Q: One histidine sits in a loop of the target, just past the end of a strand, with a nanobody modelled against it. The target is an mRNA interferase from Alkalibacterium, possibly just one domain.

Target sequence: MSIPESGDIILVSLDPTKGHEQGGYRPCLVISQTYYNKRVNMCVVLPITHSKKGYPFEVELPSSLKTDGVILTDSINTIDIKARSFKIIETVPDKLLNKCRNNVSKLLGT

Starting nanobody: DVQLVESGGGLVQPGGSLRLSCAASESISGGWALAWYRQGPGEQRELVAVIILDDSTDYADSVKGRFTISRDNAKNMVYLLMSNLRPEDTAVYYCNRDPDEPWGQGTQVTVSS

The two are predicted to dock like this:
Amino acid sequence: MSIPESGDIILVSLDPTKGHEQGGYRPCLVISQTYYNKRVNMCVVLPITHSKKGYPFEVELPSSLKTDGVILTDSINTIDIKARSFKIIETVPDKLLNKCRNNVSKLLGT
Amino acid sequence: DVQLVESGGGLVQPGGSLRLSCAASESISGGWALAWYRQGPGEQRELVAVIILDDSTDYADSVKGRFTISRDNAKNMVYLLMSNLRPEDTAVYYCNRDPDEPWGQGTQVTVSS
Repeated sequence: MSIPESGDIILVSLDPTKGHEQGGYRPCLVISQTYYNKRVNMCVVLPITHSKKGYPFEVELPSSLKTDGVILTDSINTIDIKARSFKIIETVPDKLLNKCRNNVSKLLGT
Repeated sequence: DVQLVESGGGLVQPGGSLRLSCAASESISGGWALAWYRQGPGEQRELVAVIILDDSTDYADSVKGRFTISRDNAKNMVYLLMSNLRPEDTAVYYCNRDPDEPWGQGTQVTVSS
């Protein structure tokens, strides 16, 4: 089984929650270190959406990628790799990954 | 933005079959999944079937073995073949790629004797 690595976009099977979120697959950018992901079988991800609202923490995906939309760098999620269905779609350029990590750092005050 | 329009619903007897169609206004990018959802009276919308670019599929437990999702990329179409229909399959059916985008009107499926 492949482990999601830093900079991977994965399609993650989301569990439906009653009264909240509908199920389905959503692309997410993996921002946690590959070393961490392998050690704990978890990864930290940022969801991708087509709903562009112009918020400062939205980062557009370049047209060179298979996945389109914006990365929500203020919506930090942890995914249990063993508990969730996922597929690794592509890996983003390091410059994009670093931009997203920098936004997360700004959010956290570091 | 991509518009997705559902059709093919109707009234059918238990044990019957229907094929739902979903027409996309343009090509769907390969990084996203396409899915059918349904919403019964007074219920929340629930995932029924999903298909991704490599044609991998997944289904809700309640429809496994009875429903088949498929796509025709050349026509920008997604289909849901429903077999052995039951009264509990009665719902408005929607197709969608991203729940954050506007939902279509859906197509009503009614299964009654």

How should I read what follows?

A: Every structure and binding effect here is a model prediction, not an experimental finding. Numbering runs sequentially along each chain, with no antibody scheme, so that histidine is the target's H50. Each variant mutates the nanobody's parent sequence, meaning the best design so far.

Q: I'm worried G31D might wreck binding. Should I be?

A: Yes, binding is predicted to worsen greatly. G31 in CDR1 only grazes the target around K66, T67 and I89, and with aspartate no reliable pose emerges. The loop may need glycine's small size or backbone freedom.

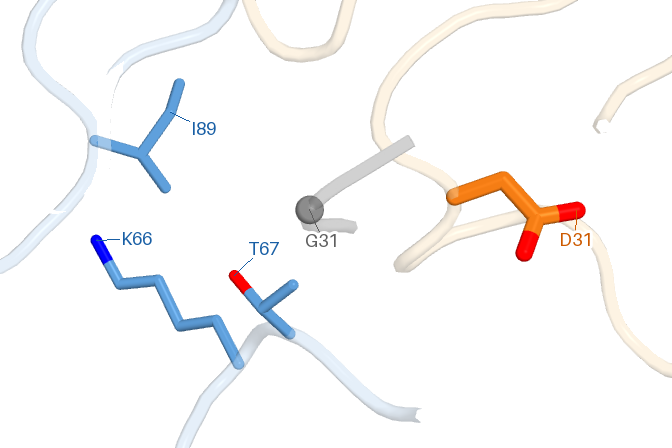
G31D laid onto the parent's pose near target K66, T67 and I89, with the old side chain gray, the new one orange and target residues blue. Throughout, dashed lines are the polar contacts of just the one model drawn; the text goes by what most predictions agree on, which may be fewer bonds.

Q: Would R97K tighten or loosen the grip on the target?

A: Loosen it sharply, the model says. R97 in CDR3 packs against and hydrogen-bonds to target H50, while lysine yields no trustworthy pose. Positive charge alone seems insufficient; arginine's flat guanidinium group may suit the ring.

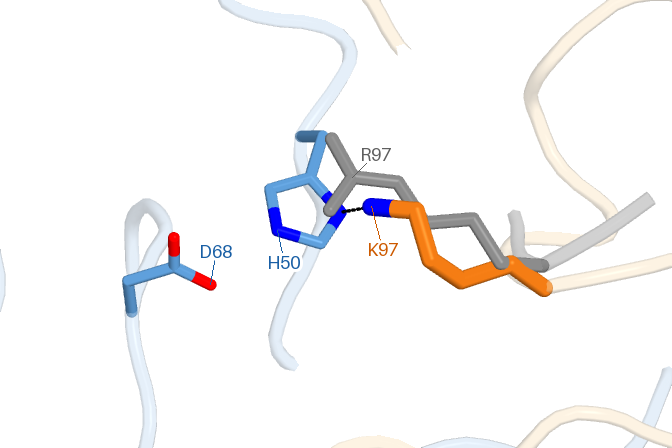
R97K beside target H50 and D68.

Q: How does D100N alter the way the binder recognises the target?

A: Predicted recognition becomes much worse. D100 in CDR3 forms a salt bridge with target R26 and a hydrogen bond to T49. Asparagine has nearly the same shape but cannot be placed confidently, suggesting the charge matters.

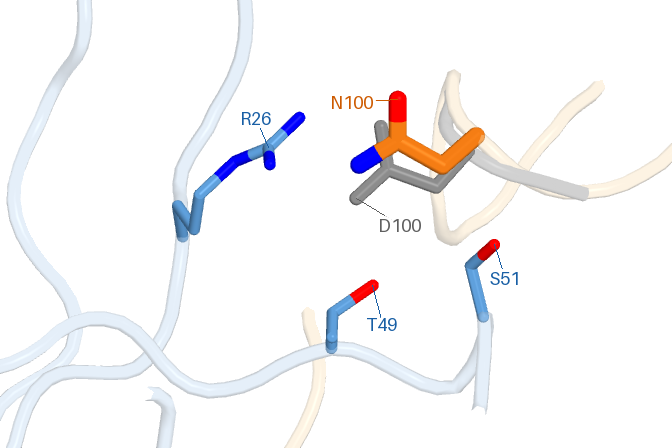
D100N near target R26, T49 and S51.

Q: Should I worry that E101Y might spoil binding?

A: Yes, a large loss is predicted. E101 in CDR3 rests against target H50, and tyrosine leaves the pose uncertain. Extra bulk or lost charge could be responsible.

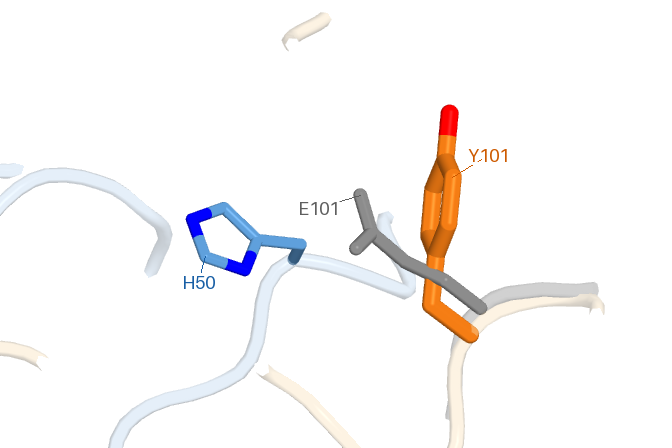
E101Y next to target H50.

Q: Does D98K make the hold tighter or looser?

A: Far looser, by prediction. D98 in CDR3 salt-bridges target R26, packs on H50, and hydrogen-bonds to both its side chain and backbone. Lysine gives no dependable pose, plausibly because it removes those acceptors and brings positive charge toward R26.

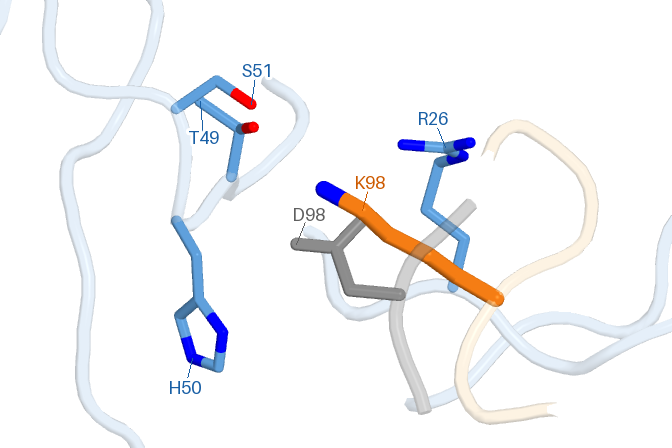
D98K among target R26, T49, H50 and S51.

Q: What does D100T do to recognition?

A: It is expected to deteriorate badly, and no convincing pose remains. Threonine could hydrogen-bond to target T49 but, like asparagine, cannot form the salt bridge with R26.

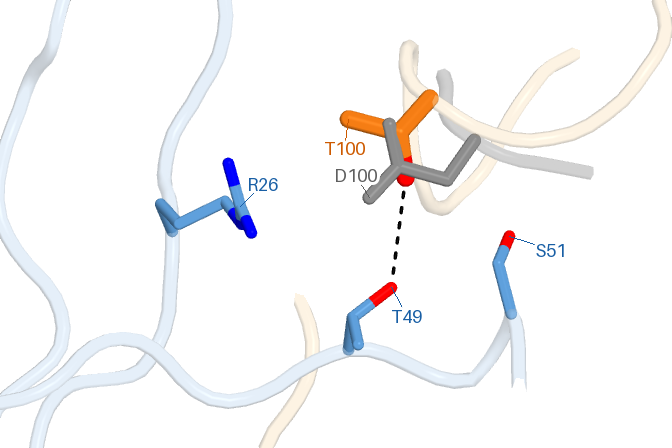
D100T with target R26, T49 and S51.

Q: I'm uneasy about D98G. Could it ruin binding?

A: Yes, predicted binding falls steeply. Glycine has no side chain to engage target R26 or H50, and the complex is no longer modelled with confidence. Since it adds no positive charge, losing the aspartate appears damaging enough.

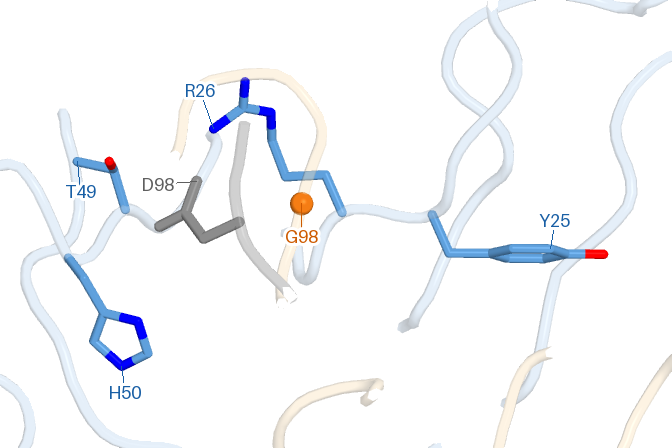
D98G near target Y25, R26, T49 and H50.

Q: Would E101D strengthen or weaken the grip?

A: Weaken it, in the prediction, though less than tyrosine does. Aspartate keeps the charge but is one carbon shorter and hardly reaches target H50. The binder's D98 also stops packing on that histidine, so glutamate's length probably helps.

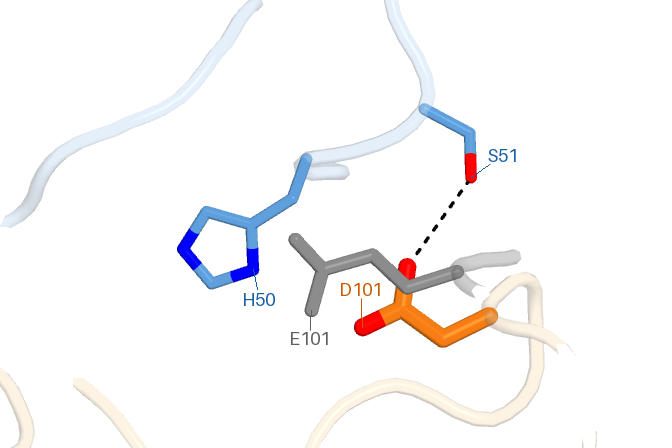
E101D beside target H50 and S51.

Q: How does S56K change recognition?

A: Predicted recognition improves, and this variant becomes the parent sequence. S56 in CDR2 hydrogen-bonds to target K87, whereas lysine puts a like charge near it. The binder's D54 loses its salt bridge to K87, and its I52 trades packing on K87 for target Y25. These contacts don't explain the gain.

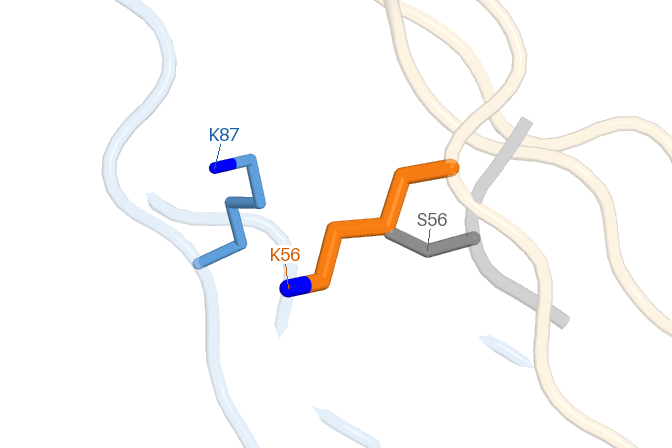
S56K near target K87.

Q: With S56K in place, should I fear R97I?

A: Yes, binding is predicted to worsen. Isoleucine only brushes target H50, giving up arginine's hydrogen bond and packing. The binder's D98 gains a hydrogen bond to target T49, apparently too little to compensate. Neither replacement seems to engage the histidine as arginine does.

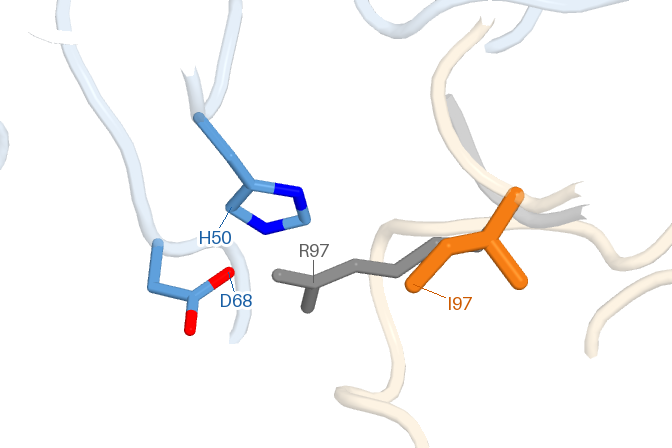
R97I with target H50 and D68.

Q: Would G31S tighten the hold or loosen it?

A: Loosen it considerably, as modelled. In this parent sequence, G31 makes a backbone-to-backbone hydrogen bond with target K66; serine keeps no stable contact. The binder's I52 also moves from target Y25 back to K87. Even a small side chain may disturb the CDR1 backbone.

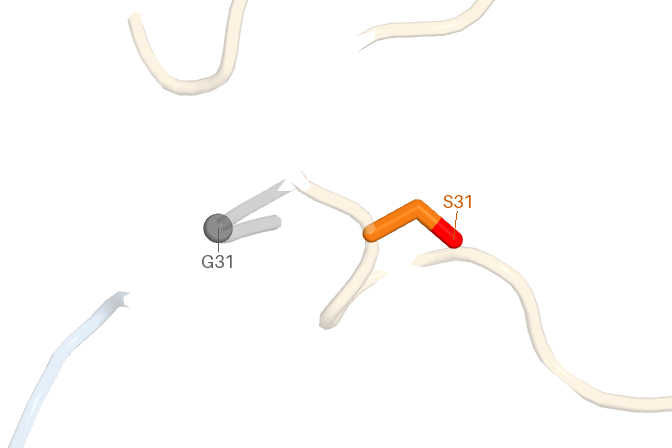
G31S, with the old binder laid onto the new pose and no target residue near enough to draw.

Q: How is recognition affected by A33L?

A: It is predicted to suffer heavily. A33 in CDR1 lightly touches target L11 and Y25. Leucine might suit those neighbours chemically, but no credible pose results, perhaps for lack of room.

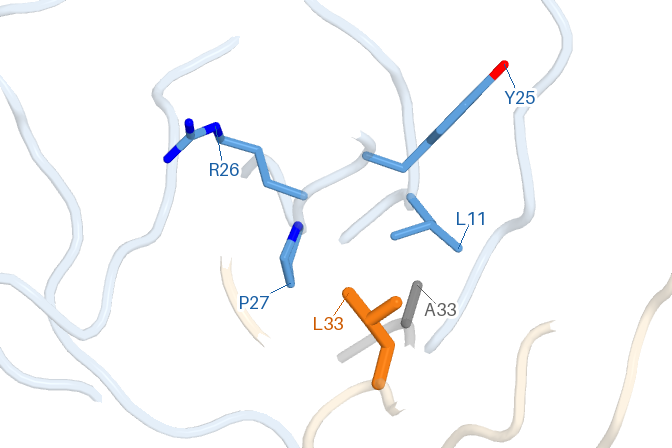
A33L near target L11, Y25, R26 and P27.

Q: I'm worried G30S might wreck binding. Am I right to be?

A: No, the model says it should enhance it. G30 in CDR1 merely skims target K66, while S30 hydrogen-bonds to it backbone to backbone. The binder's S29 gains a hydrogen bond to target D68, and its I52 packs on K87 again. Serine may steady the loop in a useful shape. The parent sequence now carries G30S/S56K.

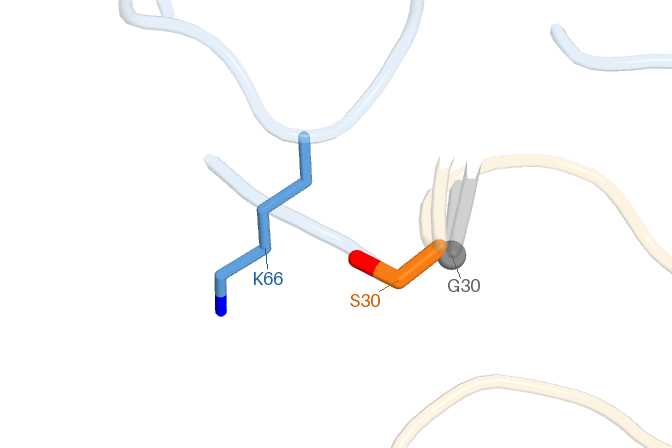
G30S beside target K66.

Q: Tighter or looser with W32Y?

A: Much looser is the prediction. W32 in CDR1 packs on target P27, I48, T49 and H50, and hydrogen-bonds to H50 and to D68's side chain and backbone. Tyrosine gives no secure pose; its single ring probably cannot match the indole's breadth and bonding geometry.

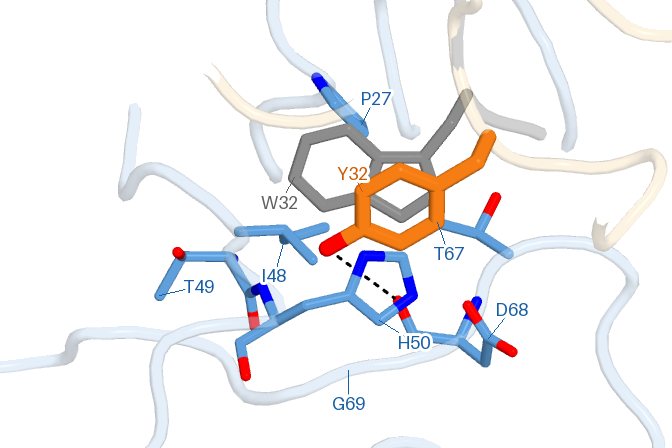
W32Y among target P27, I48, T49, H50, T67, D68 and G69.

Q: How does G31R alter the way the target is recognised?

A: Computed recognition gets far worse. Arginine hydrogen-bonds to the target backbone at P62, L65, K66 and T67 and packs on K66 and D68, but the pose shifts. Despite further new contacts, the binder loses the S29 bond to D68, the S30 bond to K66 and W32's packing on P27. As with aspartate and serine, replacing this glycine seems to upset CDR1's fit.

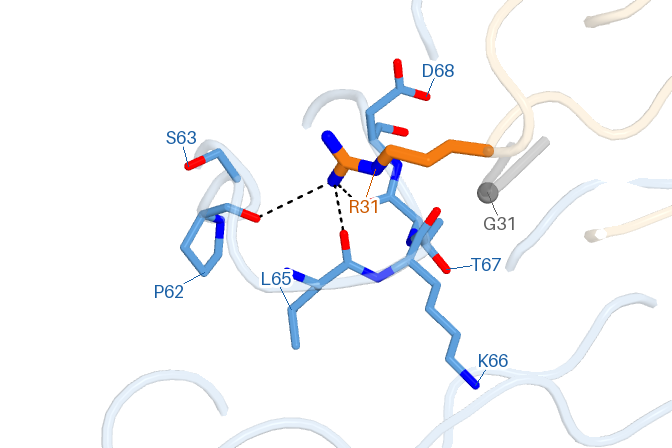
G31R, with the old binder laid onto the new pose, near target P62, S63, L65, K66, T67 and D68.

Q: Is D58N a threat to binding?

A: No, it seems to leave predicted binding about the same, and the parent sequence stays. D58 in CDR2 packs on target H20, while asparagine just grazes Y25, so the H20 contact looks dispensable.

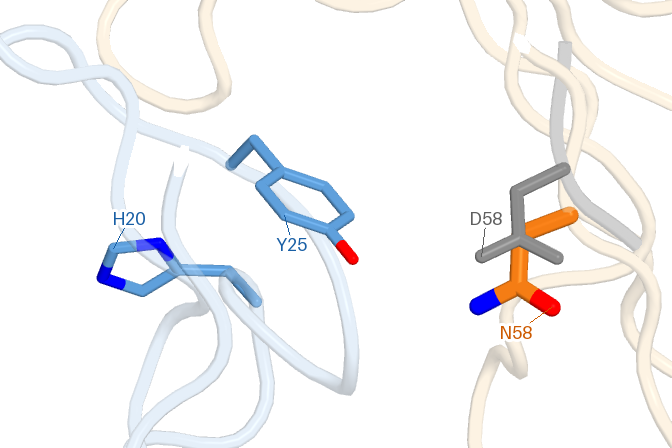
D58N near target H20 and Y25.

Q: Which design comes out best overall?

A: G30S/S56K, predicted to be far better than the start, with a moderately confident interface. Whether it really binds is unknown.

Final nanobody: DVQLVESGGGLVQPGGSLRLSCAASESISSGWALAWYRQGPGEQRELVAVIILDDKTDYADSVKGRFTISRDNAKNMVYLLMSNLRPEDTAVYYCNRDPDEPWGQGTQVTVSS

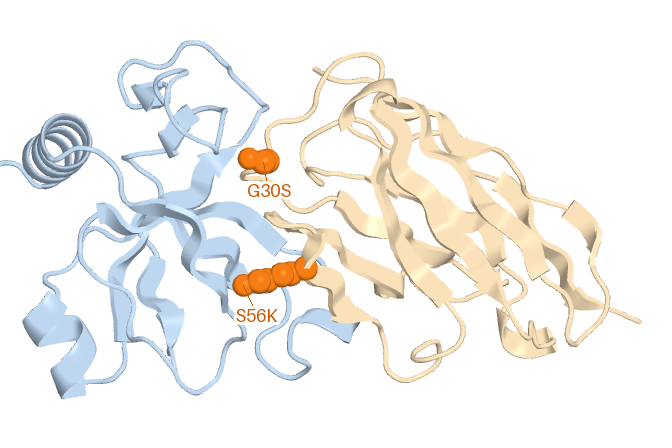
The whole final complex, with the target pale blue, the binder pale orange and the side chains that differ from the start as orange spheres.

Q: So what does this target want from a binder?

A: The predictions favor surrounding target H50 with tryptophan at binder position 32, arginine at 97, aspartate at 98 and glutamate at 101. Target R26 calls for negative charge, supplied by the aspartates at 98 and 100. Along the target's K66 to D68 loop, they favor backbone hydrogen bonds from serine at 30 and glycine at 31. Lysine at 56 is preferred to serine for unclear reasons, and 58 accepts aspartate or asparagine.

They argue against adding a side chain at 31, bulk at 33, or removing either CDR3 aspartate. Even conservative swaps around H50 are predicted to weaken binding.